# Swapping side chains on a nanobody against a RidA family protein

The starting design was a 123-residue nanobody modelled against a RidA family protein from Armatimonadota. All structures and binding effects described here came from computation, not measurement.

Target: MSKQAVYPNQGGAPVGGAPYTPAVKAGDTVYISGQLGLDPATGKPFEAFEAQVEGAIDGLRRLCEAAGGSLDSIVKTTVFLADLGQFSQLNTIYAKHFDGQVRPARSTFQVAALPLGAAVEIEAVAVIHGG

Starting nanobody: EVQLVESGGGLVQPGGSLRLSCAASGFTFDKGMMSWVRQAPGKGLEWVATITGDGKETDYVDSVQGRFTISRDNAKKSLYLQMNSLRAEDTAVYYCARVGFMGAGYQFYFDKRGQGTLVTVSS

Modelled complex:
Amino acid sequence: MSKQAVYPNQGGAPVGGAPYTPAVKAGDTVYISGQLGLDPATGKPFEAFEAQVEGAIDGLRRLCEAAGGSLDSIVKTTVFLADLGQFSQLNTIYAKHFDGQVRPARSTFQVAALPLGAAVEIEAVAVIHGG
Amino acid sequence: EVQLVESGGGLVQPGGSLRLSCAASGFTFDKGMMSWVRQAPGKGLEWVATITGDGKETDYVDSVQGRFTISRDNAKKSLYLQMNSLRAEDTAVYYCARVGFMGAGYQFYFDKRGQGTLVTVSS
């Protein structure tokens, strides 16, 4: 088997039938499903755009760590925005977290809609040696 | 360290009632959704009910709707399940769980930590 599922919490088990995995490790490469900034108290996106970006990046961080890496392991991000007018605000928040010598490659673009009416979704690819 | 300790199970006749309790520690209880899940003999885990962090919104699996009530007391860091009109098919080990989100947030996962509490509904 060349693919390994990665879950954000060892104590949790999936319940229900969603047809995707939070992250998949194949060799040293980890493919991370798009993350939303959901309020854990309600299961809905945070009201503020900044909180949604922070929550999405935290989701990426947790999955990288579960796979044995960190945010610095990410080599590519894709950012989906409901409103491209928030591009500058996204960059301000994003830069705080991706501040290393070599930042991830990135695509950013507007979409027609995001799940749960979210304002932002971020997916990533990481490279994590020794897992 | 996160701990969830279930209690209140027992043997009850069909039509009876039980109230389950869950004591939580090691995390910020009022900032997260909580669920009850159950495992019947020889079966997998089944979601039963979920409650929001502030306690204002609840949801239930169809088979228990109208019979079970989930509630929480954030000051006591406690979760409850009031089970009325119990049926034989409610026989299971009941666990409380923290709710997490997977991927784009469409699917929850349940972080159960305790041993559960056994509910047996039998004549």

Residues are numbered sequentially along each chain, not by an antibody scheme. The nanobody's first two binding loops, CDR1 and CDR2, sat against the target stretch from P40 to K44. The third, CDR3, spread more widely, reaching target residues from Y7 to P22 and from G34 to G43, as well as R62 and P115. This design served as the first lead.

## Round 1: D to S at position 111

This CDR3 swap made no appreciable predicted difference, and the lead stayed. The aspartate had hydrogen-bonded to target N9, whereas serine only grazed N9 and Q10. Binder Q107 also lost a hydrogen bond to target G16, so neither bond seemed essential.

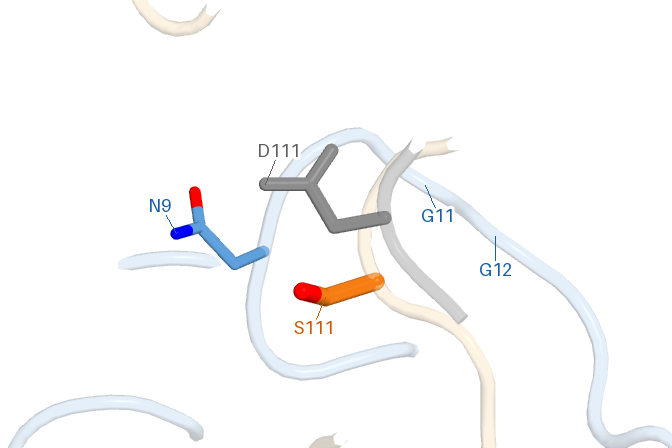
D to S at position 111, with the old side chain gray, the new one orange, and target N9, G11 and G12 blue. In every panel, a dashed line is a polar contact in that particular model; the discussion ignores those that don't recur across predictions.

## Round 2: M to G at position 102

Removing this CDR3 side chain left predicted binding about level, and methionine was retained. Packing against target Y7, P14 and P22 gave way to a faint touch on Q35. Binder K31 and M33 lost backbone hydrogen bonds, but new packing, including binder W47 against target V15, may have compensated.

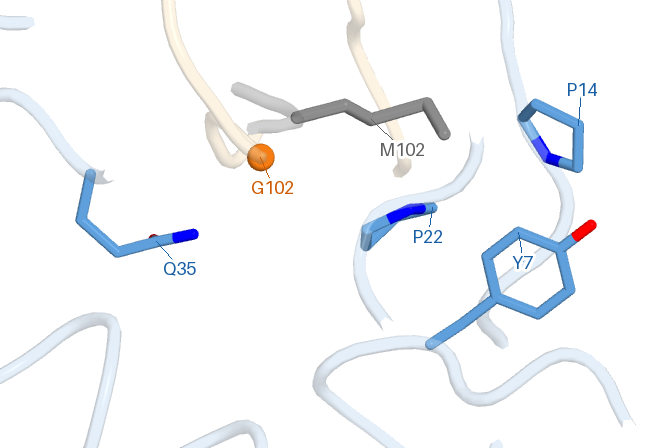
M to G at position 102, with target Y7, P14, P22 and Q35.

## Round 3: A to H at position 104

Histidine here in CDR3 made a poorer predicted binder and was dropped. Alanine had rested against target L36, its backbone hydrogen-bonded to that of target G34. The variant could not be placed reliably, so a badly fitting ring is only a possible explanation.

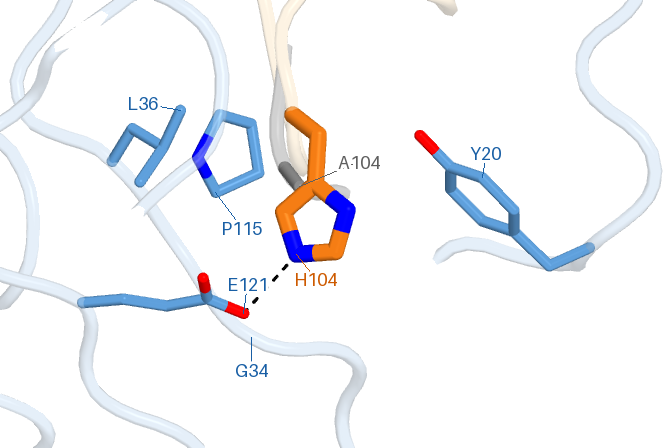
A to H at position 104, with target Y20, G34, L36, P115 and E121.

## Round 4: F to Y at position 101

The predicted effect was negative, and phenylalanine stayed. In CDR3, its ring had lain against target L38, P40 and G43. Tyrosine adds just a hydroxyl, which may be unwelcome on that largely nonpolar patch, though the variant's structure was too uncertain to confirm this.

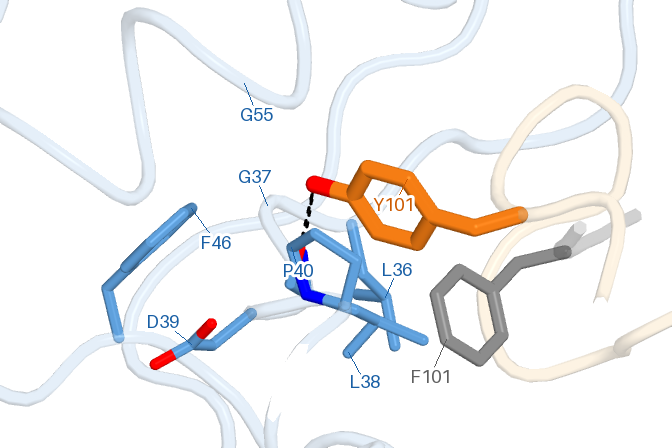
F to Y at position 101, with target residues including L36, L38 and P40.

## Round 5: F to M at position 101

Methionine was also expected to hurt, and was set aside. No dependable binding position emerged. Since methionine is nonpolar too, the patch around target L38 and P40 probably favored the shape and rigidity of phenylalanine over greasiness alone.

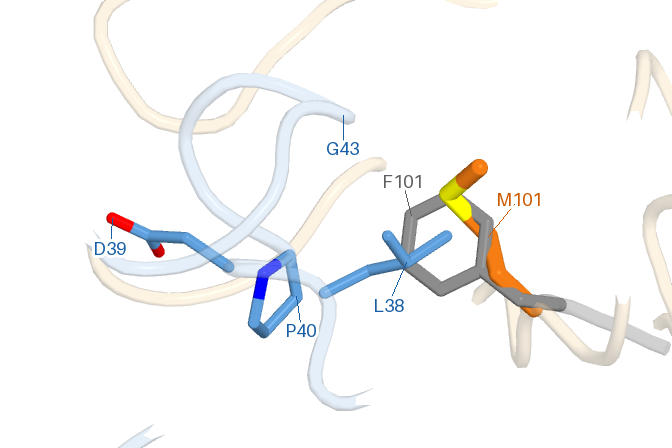
F to M at position 101, with target L38, D39, P40 and G43.

## Round 6: M to L at position 33

The modelled interface deteriorated with this CDR1 swap, so the lead held. Methionine had nestled against target A41 and T42 while its backbone bonded to target P40. Branched leucine may fit less easily there, but the variant's placement was unreliable.

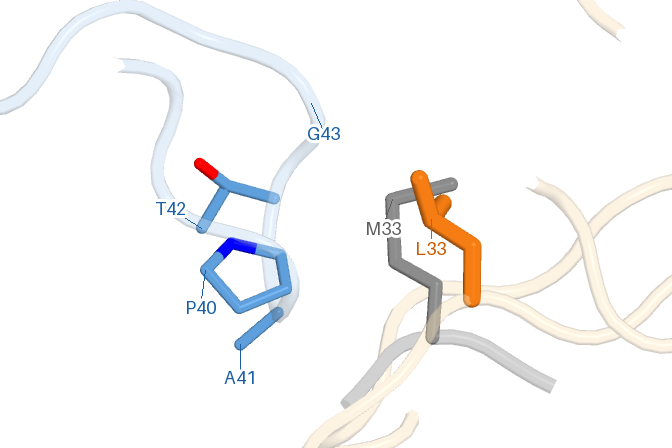
M to L at position 33, with target P40 through G43.

## Round 7: Q to T at position 107

This CDR3 swap was predicted to be neutral and was not kept. Glutamine had hydrogen-bonded to the target backbone at G16 and A18. The shorter threonine bonded to target Y20 instead, perhaps a fair trade.

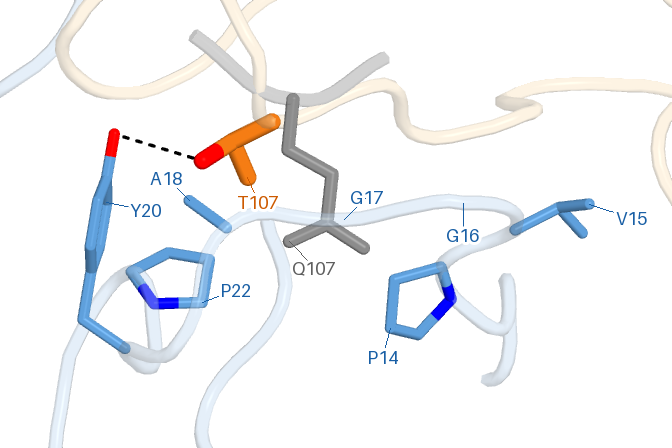
Q to T at position 107, with target residues including G16, A18 and Y20.

## Round 8: Q to V at position 107

Valine brought neither a predicted gain nor a loss, and glutamine remained. With no polar group on its side chain, valine leaned against target P14 and gave up the hydrogen bonds. This position apparently had several comparable ways to meet the target loop.

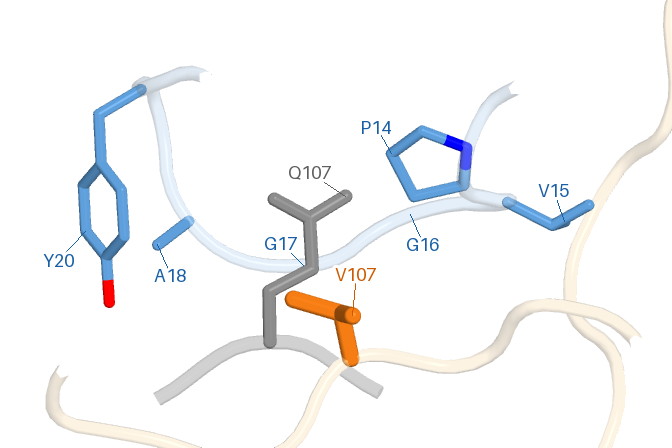
Q to V at position 107, with target P14 through A18 and Y20.

## Round 9: G to P at position 53

Proline in CDR2 produced a predicted loss and was discarded. Glycine had shared a backbone hydrogen bond with target A41. Proline restricts the backbone and lacks an amide hydrogen, either of which could disrupt that pairing, although there was no trustworthy complex to check.

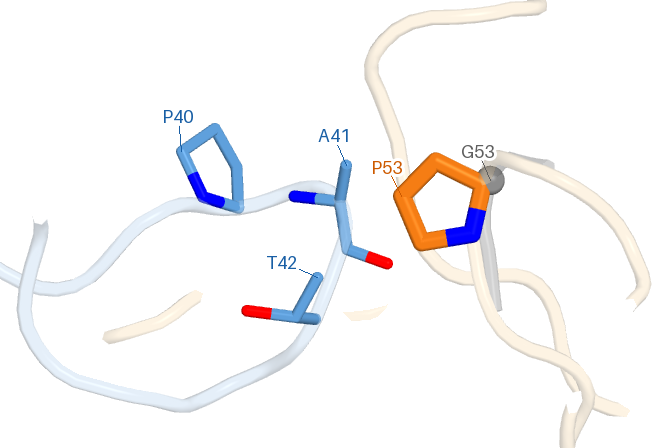
G to P at position 53, laid onto the earlier design's pose, with target P40, A41 and T42.

## Round 10: A to E at position 104

The modelled interface improved, and this variant became the current lead. Alanine's contacts with target G34 and L36 were replaced by a backbone hydrogen bond to target Y20 and packing against P115 and E121. Nearby, binder G103 gained a bond to target Q35, and binder M102 shifted from target Y7 and P14 to P8 and L63. Binder K31 lost its bond to target A41.

Placing glutamate beside the like-charged target E121 would normally be unfavorable. The rearranged contacts may have outweighed that cost, with a flexible side chain fitting where histidine's ring seemingly had not.

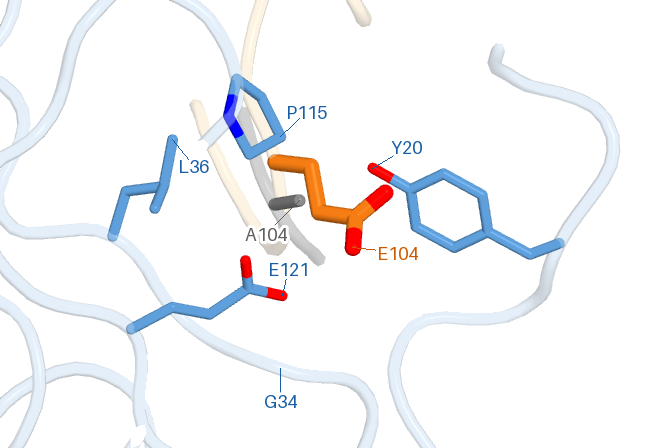
A to E at position 104, with target Y20, G34, L36, P115 and E121.

## Round 11: F to Y at position 101

Tried on the lead carrying E104, tyrosine again gave a poorer predicted binder and was rejected. Phenylalanine had still covered target L38, P40 and G43, while the variant's placement was uncertain. The apparent dislike of a hydroxyl had survived the nearby rearrangement.

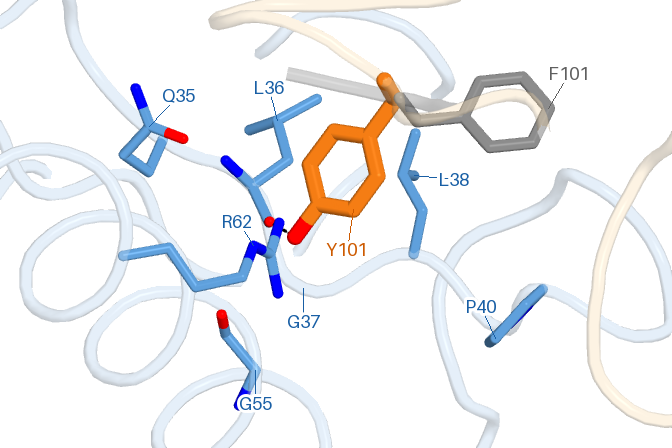
F to Y at position 101, with target residues including Q35, L38, P40 and R62.

## Round 12: R to Y at position 98, G to Y at position 100, D to S at position 111

Together, these CDR3 swaps left the prediction essentially unchanged, and none was carried forward. The original residues had touched the target lightly at most. Neither tyrosine found a lasting contact and serine only brushed target N9, so the added rings seemingly had little to work with.

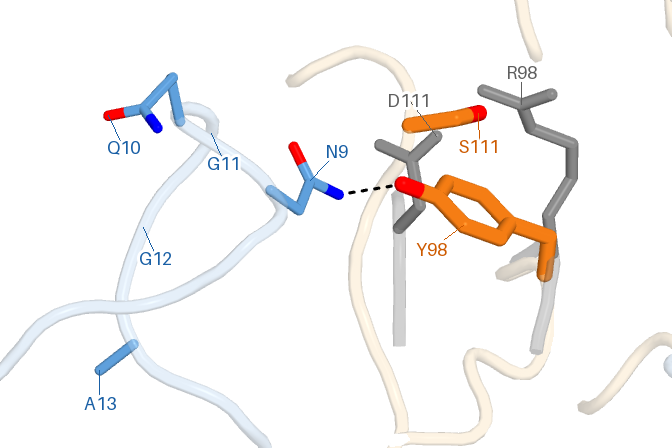
D to S at position 111 and R to Y at position 98, with target N9 through A13.

## Round 13: G to Y at position 32

This CDR1 swap delivered a large predicted gain and joined E104 in the current lead. Glycine had only skimmed target P40 and A41, whereas tyrosine settled against P40. Aromatic rings often pair well with proline, which plausibly explains the benefit. Binder K31 also regained its backbone bond to target A41, although the salt bridge from binder E57 to target K44 disappeared.

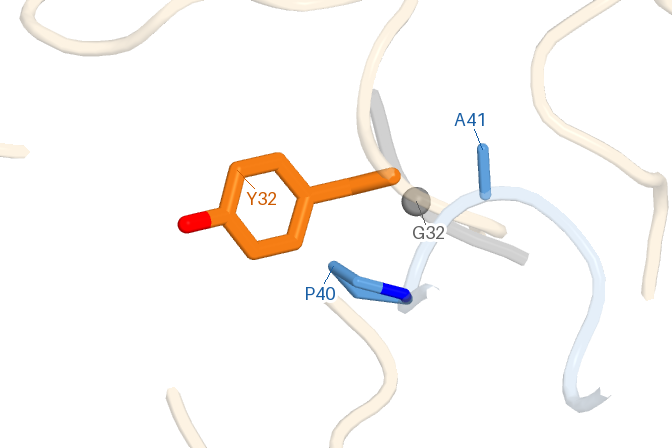
G to Y at position 32, with target P40 and A41.

## Round 14: K to T at position 31, Y to L at position 106, F to L at position 110

Predicted binding held steady, and so did the lead. In CDR1, threonine kept lysine's bond to target A41, which ran through the backbone. In CDR3, position 106 remained in only light contact, while leucine at 110 preserved the packing against target V15 and added a backbone bond to N9. With the main contacts intact, there was probably little to change the balance.

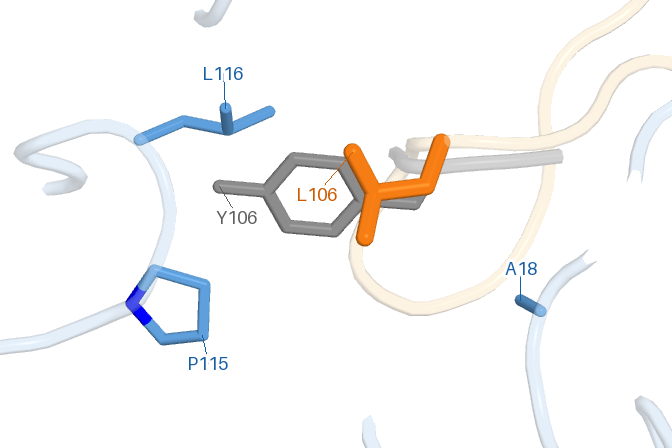
Y to L at position 106, with target A18, P115 and L116.

## Round 15: D to S at position 30, T to S at position 52, M to Y at position 102

The combined predicted effect was positive, and all three swaps entered the lead. Positions 30 in CDR1 and 52 in CDR2 hardly reached target A41 before or after. Tyrosine at 102 kept methionine's contacts with target P8 and L63, gave up P22, Q35 and G59, and both packed against and hydrogen-bonded to R62.

A ring bearing a hydroxyl suits such a mix of nonpolar surface and arginine. Still, no variant separated the three swaps, so the credit belongs to the set.

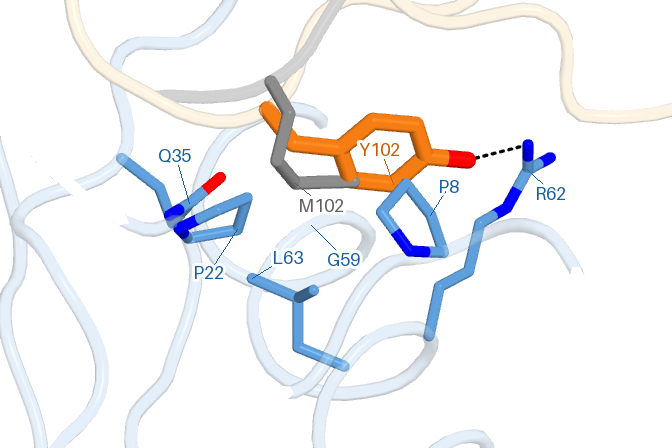
M to Y at position 102, with target P8, P22, Q35, G59, R62 and L63.

## The best design

Round 15 gave the best design overall, differing from the start by S30, Y32, S52, Y102 and E104. It was a far better predicted binder than the starting nanobody, with moderate confidence in the modelled interface.

Final nanobody: EVQLVESGGGLVQPGGSLRLSCAASGFTFSKYMMSWVRQAPGKGLEWVATISGDGKETDYVDSVQGRFTISRDNAKKSLYLQMNSLRAEDTAVYYCARVGFYGEGYQFYFDKRGQGTLVTVSS

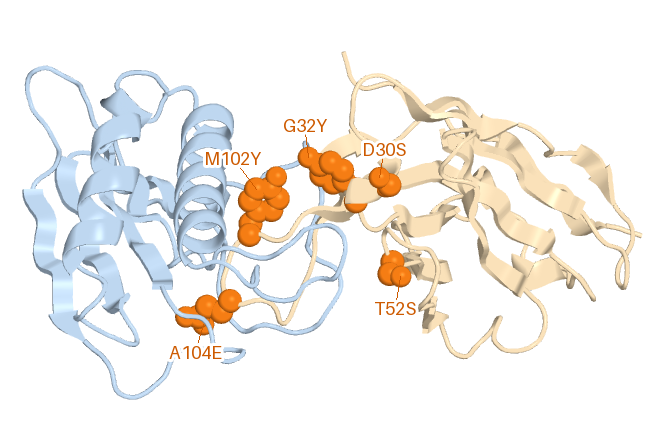
The whole final complex, with the target pale blue, the binder pale orange and the side chains that differ from the start as orange spheres.

## What this target wants from a binder

The predictions favored aromatic rings around target P40: tyrosine at binder position 32 and phenylalanine at 101. They also favored keeping binder M33 and G53, whose backbones bonded to the same target loop. In CDR3, they preferred glutamate at 104, near target Y20 and P115. Tyrosine at 102, against target R62 and L63, was favored in combination with serines at 30 and 52.

Binder positions 107 and 111 tolerated the alternatives tried, as did 31, 106 and 110 when changed together. Tyrosines at 98 and 100 found no steady partner and brought no evident benefit. The swaps to avoid, on these predictions, were tyrosine or methionine at 101, leucine at 33, proline at 53 and histidine at 104.